# Side-chain replacements in an antibody Fv against a tyrosine--tRNA ligase domain

The target is the S4 RNA-binding domain of tyrosine--tRNA ligase from Listeria welshimeri serovar 6b.

Target sequence: VNLVDWLVSLGIEPSKRQAREDVTNGAIYINGERQQNVEKVIDASDRIENKFTIVRRGKKKYFLVSY

Starting Fv, with each chain numbered sequentially: VH: QVQLVQSGAEVKKPGSSVKVSCKASGGSAIIGFDHWVRQAPGQGLEYLGTIIADFGNINYNEKFKGRVTITADKSTSTAYMELSSLRSEDTAVYYCARLVLSYDGVERLYWGQGTMVTVSS VL: DVVMTQSPLSLPVTLGQPASISCRSSQSLVLKKGNSALFWFQQRPGQSPRRLIYKGSNRDSGVPDRFSGSGSGTDFTLKISRVEAEDVGVYYCMQAYGSPNTFGQGTKLEIK

Predicted structure:
């Protein structure tokens, strides 16, 4: 799943436009690591213990993705 | 650099409950995952559950559903595990282990010293 | 539950010689090519467990390079290239693919 589409489908980002902007500007972190590649594909390697992904948007907004 | 200190050993009667605490100090983290694992004397490790205090998310091993309650107090950086309806086979050392997700993206796992819980009549 | 089977359960080794511990899972633990939801822990006598290897082959911080993890799918191996006296203890594999997390029975490593 593409990172931008993934963020929108989860409700973390309100639109693809906003998601691309936030990724490009370095506001998106996956498991603590900044992600600026809008073409990144989210897969099982982005999971903690195969069960969770922690997404940060900006400085203080944290989201838990459970699988 | 995180230190986990657990509450002291307990001797309990069958049918009672025990609550073990695990206080974290030191370190700087984005998110922590507090796991609970036990080890009966001379036996291997058994997973009990996990709490992610920042989200209130809790996962339990189904084997213990209904008997184990995991909670956390963020203001004191303390996680708790309570096991009810104790049986002699619950005699074990109970460990907390904290998986820490740091700002550098590195996951580090720290262990408490363990808490011996003895269930005997 | 995913069943984790270790062999051998007892492993006497001469100092300085290699050691190899096998772990087999009842189902595939593959996350993607090169990563599996498989972890190795060491528990020295009288101590809490310590993680050695995460996601199949990645050494944790502070773990000597004589420890290595390999394998994929259902078959995994922990190797110690040259056993030292401090390596005495029990080694556990654990899977985090299925719920709940489950451990192997442990392998007791002793110096003979």

All structures and binding effects described here are computed predictions, and none has been measured.

## Heavy Y103R

With heavy Y103R, predicted binding rises above that of the starting design, the initial reference. The tyrosine in CDR-H3 only grazes target Gly32, Arg56 and Tyr62. Arginine lies against target Arg56 and hydrogen-bonds to the backbone of Lys59, which apparently outweighs the cost of bringing two positive charges together. Heavy Asn57 also gains a hydrogen bond to target Ser66. This mutant becomes the reference.

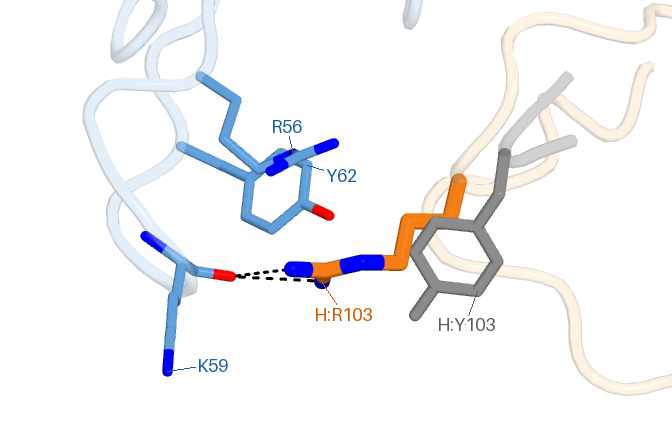
Heavy Y103R, with the old side chain in gray, the new one in orange, and target Arg56, Lys59 and Tyr62 in blue. Throughout, dashed lines are the polar contacts of just the one model drawn; a bond that most other predictions lack is treated as absent in the text.

## Heavy D104S and light N35V

The modelled interface with heavy D104S and light N35V is likely better than that of the reference. Before and after, heavy position 104 in CDR-H3 brushes target Gly32, and light position 35 in CDR-L1 brushes target Ser45. The serine also skims target Glu33. Such faint contacts do not explain the gain, and neither replacement can be credited alone. Both are carried forward.

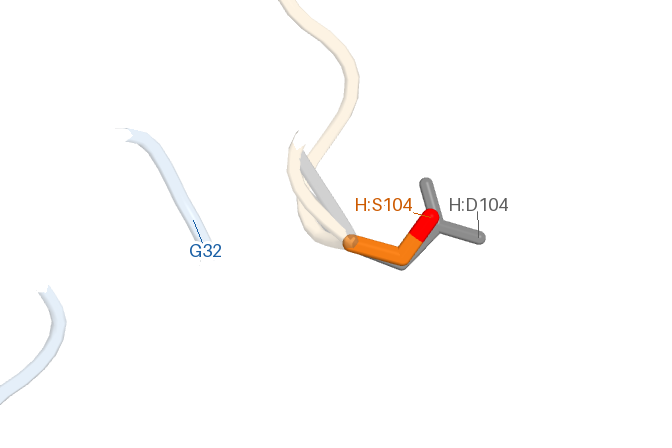
Heavy D104S beside target Gly32.

## Heavy F33L

Heavy F33L, placed in the reference, seems unfavorable to predicted binding. This CDR-H1 phenylalanine rests on target Ile48, Phe52 and Ile54, whereas leucine reaches only Phe52. The smaller side chain probably cannot span the hydrophobic patch, and phenylalanine stays.

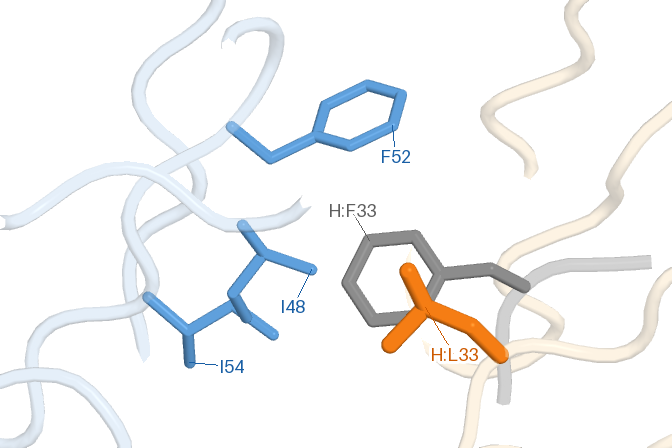
Heavy F33L with target Ile48, Phe52 and Ile54.

## Heavy F33Y and N57V

Carrying heavy F33Y and N57V, the Fv is expected to bind less readily than the reference. The tyrosine keeps target Phe52 but leaves Ile48 and Ile54, instead meeting Glu49 and hydrogen-bonding to it. In CDR-H2, valine preserves the contact with target Leu64 but cannot form the asparagine's hydrogen bond to Ser66. This mutant alone cannot apportion the loss, and neither replacement is kept.

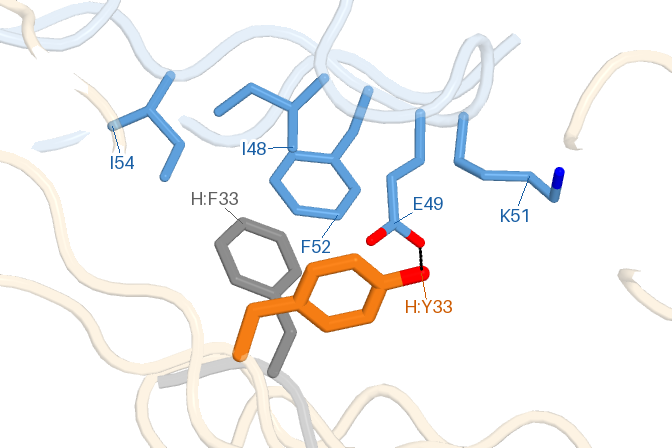
Heavy F33Y in the double mutant, with target Ile48, Glu49, Lys51, Phe52 and Ile54.

## Heavy F33Y

Heavy F33Y alone takes predicted binding far below the reference. The ring still covers target Ile48, Phe52 and Ile54, but contacts lapse elsewhere, including those of heavy Phe55 with target Ile54 and heavy Arg103 with target Arg56. The added hydroxyl may be hard to accommodate at this nonpolar site. The tyrosine could therefore account for the preceding mutant's loss, and it is dropped.

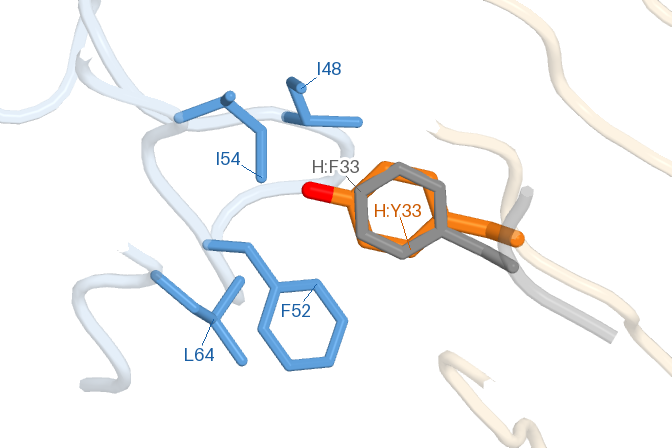
Heavy F33Y with target Ile48, Phe52, Ile54 and Leu64.

## Heavy N57Y

Heavy N57Y gives a computed interface that likely improves on the reference. Asparagine touches target Leu64 and hydrogen-bonds to Ser66, while tyrosine lies across Phe52, Leu64 and Ser66. Broader coverage of these strand residues appears to be worth more than the hydrogen bond. Elsewhere, heavy Leu99 gains contact with target Ile48, and light Asn101 loses its hydrogen bond to target Lys51. The replacement joins the reference.

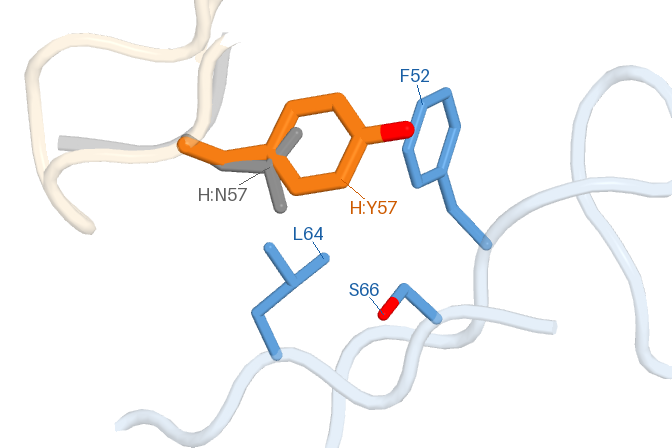
Heavy N57Y with target Phe52, Leu64 and Ser66.

## Heavy I31Y

In the predictions, heavy I31Y appears to work against binding. The CDR-H1 isoleucine contacts both target Ile54 and Tyr62, and tyrosine retains only Tyr62. Heavy Arg103 also loses its packing with target Arg56 and its hydrogen bond to Lys59, suggesting that the bulkier ring disturbs its surroundings. Isoleucine is retained.

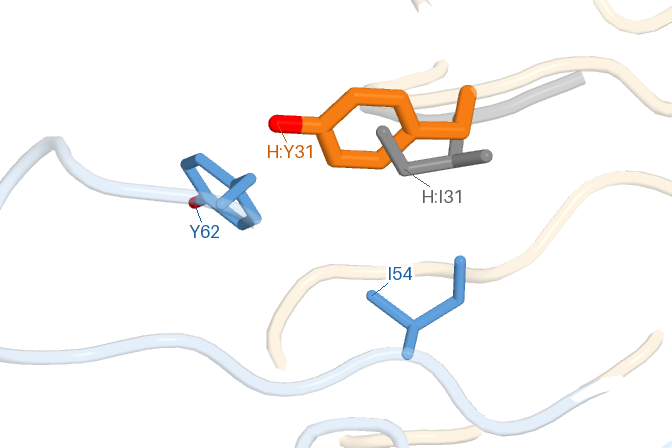
Heavy I31Y beside target Ile54 and Tyr62.

## Light A37S

With light A37S, the Fv is predicted to bind less readily than the reference. The CDR-L1 alanine sits against target Asn50, but serine only skims Glu49 and Asn50. Heavy Leu99 and Leu101 also come away from target Ile48. A hydroxyl that finds no partner on the target may be a liability here, and alanine stays.

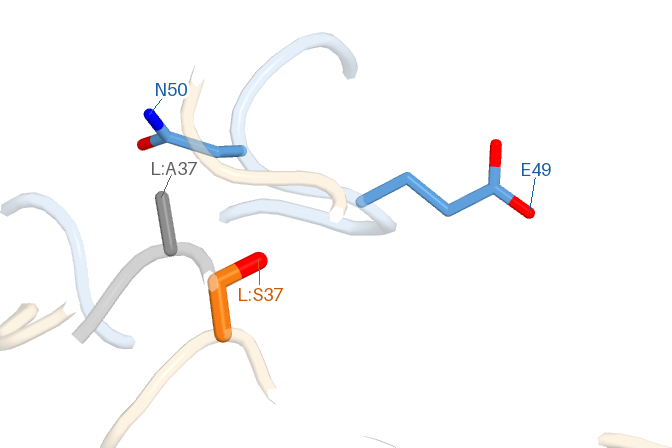
Light A37S near target Glu49 and Asn50.

## Light P100S

Light P100S leaves predicted binding about level with the reference. Neither proline nor serine makes a lasting target contact from this CDR-L3 position, which fits the lack of effect. The replacement is not adopted.

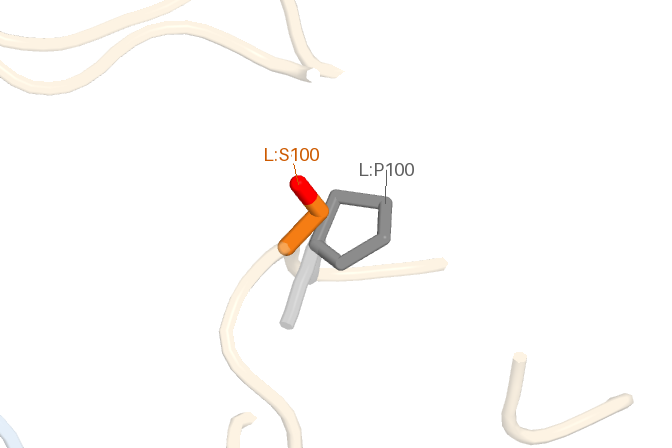
Light P100S, with no target residue near enough to draw.

## Light Y97K

The modelled interface with light Y97K is likely on a par with the reference. Both side chains, in CDR-L3, make only glancing contact with target Asn50 and Lys51, so exchanging a ring for a charge seems to matter little. The reference is unchanged.

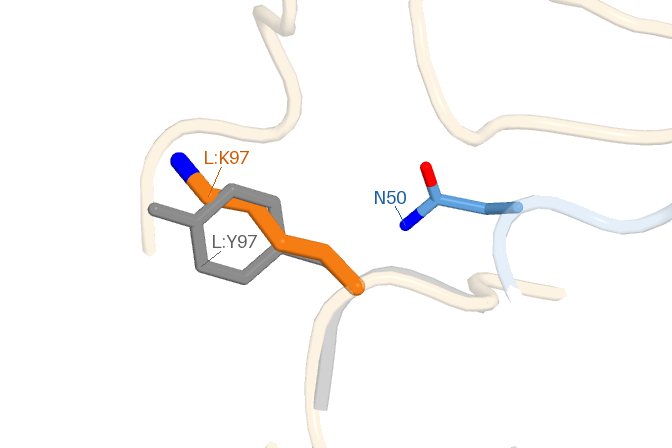
Light Y97K near target Asn50.

## Heavy L99A and G105T

Together, heavy L99A and G105T seem strongly unfavorable to predicted binding. In CDR-H3, alanine gives up the leucine's contacts with target Ile48 and Glu49. Threonine meets target Glu33, where glycine only brushes Asn31 and Gly32. Lost hydrophobic packing is a plausible cause, but so is a less flexible loop, and the two cannot be separated. Both replacements are discarded.

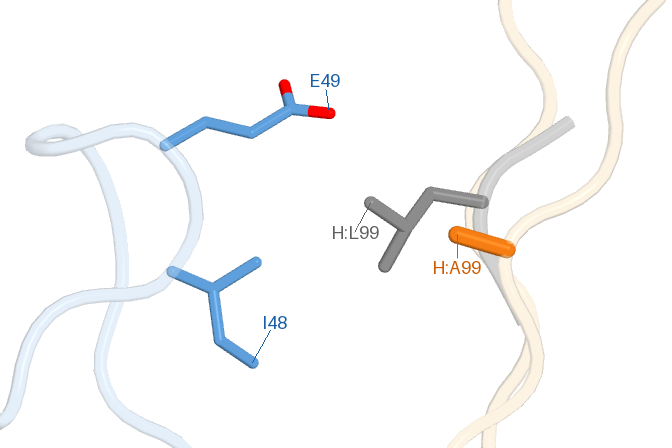
Heavy L99A with target Ile48 and Glu49.

## Heavy L99H

Bearing heavy L99H, the Fv is expected to bind far less readily than the reference. Histidine keeps the leucine's contacts with target Ile48 and Glu49 and adds a hydrogen bond to Glu49. However, heavy His35 loses both its hydrogen bond and its packing with that glutamate. The new polar group may simply displace a better-placed one. Leucine stays.

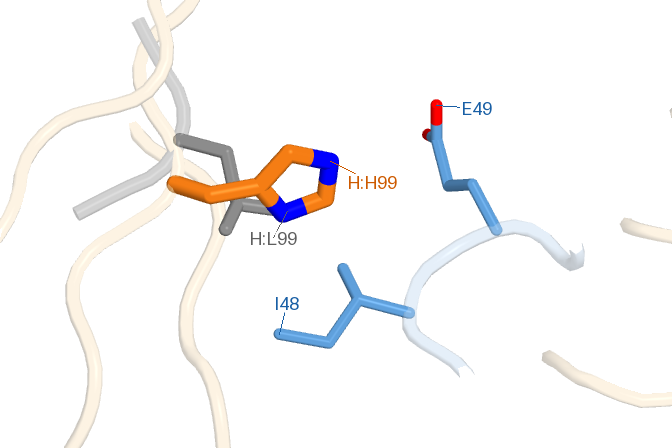
Heavy L99H with target Ile48 and Glu49.

## Heavy S104H and light A96N

Predicted binding is essentially flat against the reference with heavy S104H and light A96N. Histidine, like serine, hardly reaches target Gly32. In CDR-L3, asparagine keeps the alanine's main-chain hydrogen bonds to target Asn50 and Lys51 and adds a bond to the backbone of Glu49. Heavy Leu99 and Leu101 meanwhile lose target Ile48, so gains and losses may cancel. Neither replacement is kept.

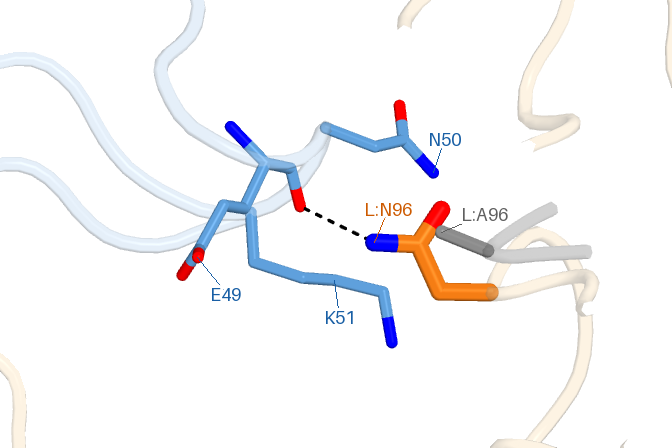
Light A96N with target Glu49, Asn50 and Lys51.

## Heavy F55Y and R103E

The computed interface with heavy F55Y and R103E is likely much worse than that of the reference. In CDR-H2, tyrosine keeps the phenylalanine's contacts with target Tyr62, Phe63 and Leu64 but loses Ile54. Glutamate forfeits the arginine's packing with target Arg56 and the hydrogen bonds it makes in the reference to Lys59 and Tyr62. Despite the complementary charge, no salt bridge to target Arg56 forms. Either replacement could be responsible, and both are dropped.

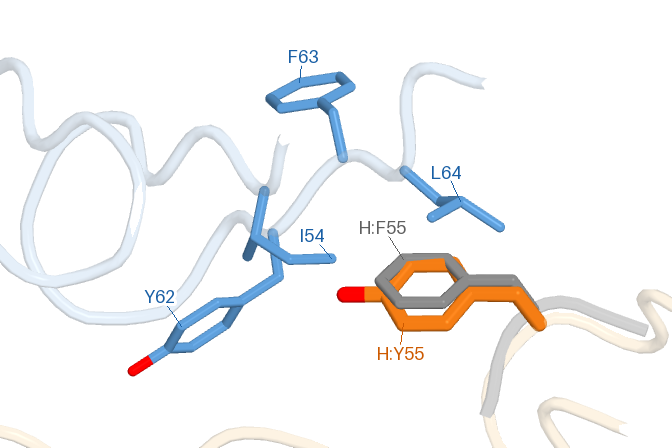
Heavy F55Y with target Ile54, Tyr62, Phe63 and Leu64.

## Light A37L

Light A37L, placed in the reference, appears highly unfavorable to predicted binding. Leucine contacts target Asn50 as alanine does, but the salt bridge to target Asp43 passes from light Lys32 to light Lys33, and heavy Leu99 loses target Ile48. The extra bulk probably shifts the neighboring loops. Alanine is retained.

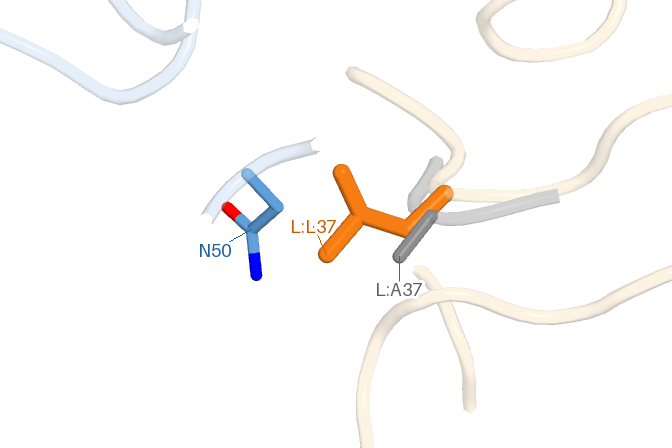
Light A37L beside target Asn50.

## Heavy I30L

With heavy I30L, the Fv is predicted to bind about as readily as before. The CDR-H1 isoleucine leans on target Tyr62, while leucine has no persistent target contact, which suggests that this packing contributes little. The reference stands.

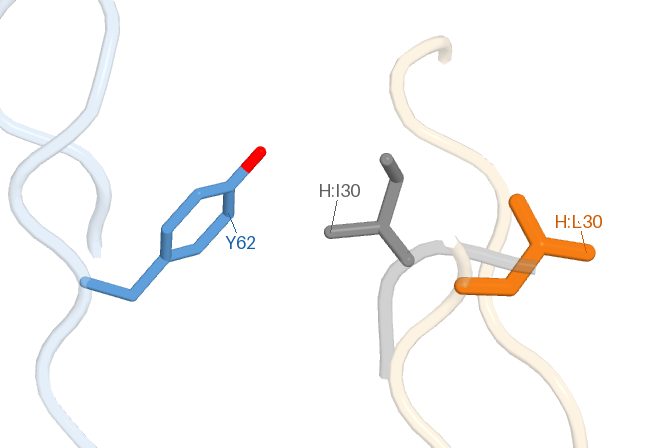
Heavy I30L near target Tyr62.

## Heavy V106T

Heavy V106T leaves computed binding close to that of the reference. Neither valine nor the similarly shaped threonine steadily engages the target from this CDR-H3 position, so the added polarity presumably has little to act on. Valine stays.

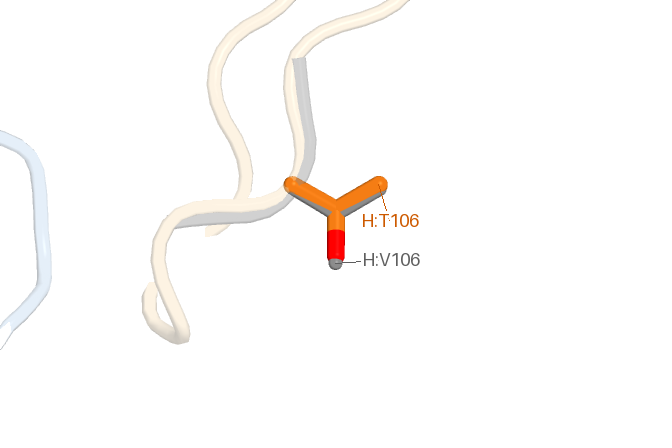
Heavy V106T, with no target residue close enough to show.

## The design with heavy N57Y, Y103R and D104S and light N35V

The best design of the series carries these four replacements. Its predicted binding is far better than that of the starting Fv, and its interface is modelled with confidence.

Its sequence: VH: QVQLVQSGAEVKKPGSSVKVSCKASGGSAIIGFDHWVRQAPGQGLEYLGTIIADFGYINYNEKFKGRVTITADKSTSTAYMELSSLRSEDTAVYYCARLVLSRSGVERLYWGQGTMVTVSS VL: DVVMTQSPLSLPVTLGQPASISCRSSQSLVLKKGVSALFWFQQRPGQSPRRLIYKGSNRDSGVPDRFSGSGSGTDFTLKISRVEAEDVGVYYCMQAYGSPNTFGQGTKLEIK

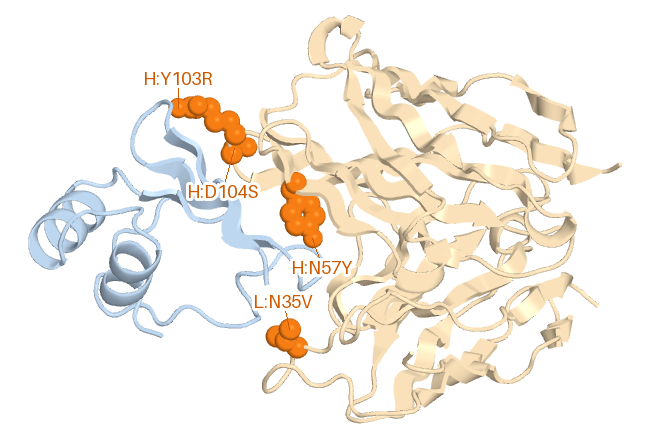
The whole final complex, with the target in pale blue, the Fv in pale orange and the side chains that differ from the start as orange spheres.

## What the target asks of a binder

The predictions favor close hydrophobic coverage of target Ile48, Phe52, Ile54, Tyr62 and Leu64, supplied by the heavy chain. Among the residues compared, they prefer phenylalanine at heavy 33, isoleucine at heavy 31, tyrosine at heavy 57 and leucine at heavy 99. Heavy Ile52, Phe55 and Leu101 add to this surface, although none is varied alone. At heavy 103 they favor arginine, a long hydrogen-bond donor that reaches the backbone of target Lys59 despite the nearby Arg56.

Along the target loop from Asp43 to Lys51, the favored design is more polar. Heavy His35 hydrogen-bonds to target Glu49, light Lys32 pairs with target Asp43, and light Lys55 and the main chain of light Ala96 supply further hydrogen bonds. Light 37, facing target Asn50, does best as a small, nonpolar alanine. Heavy 30 and 106 and light 97 and 100 tolerate the replacements tried.

The predictions disfavor a smaller side chain or an added hydroxyl at heavy 33, a bulky ring at heavy 31, histidine at heavy 99, and added bulk or polarity at light 37. A new hydrogen bond or a complementary charge is no assurance of better predicted binding when established contacts are lost along the way.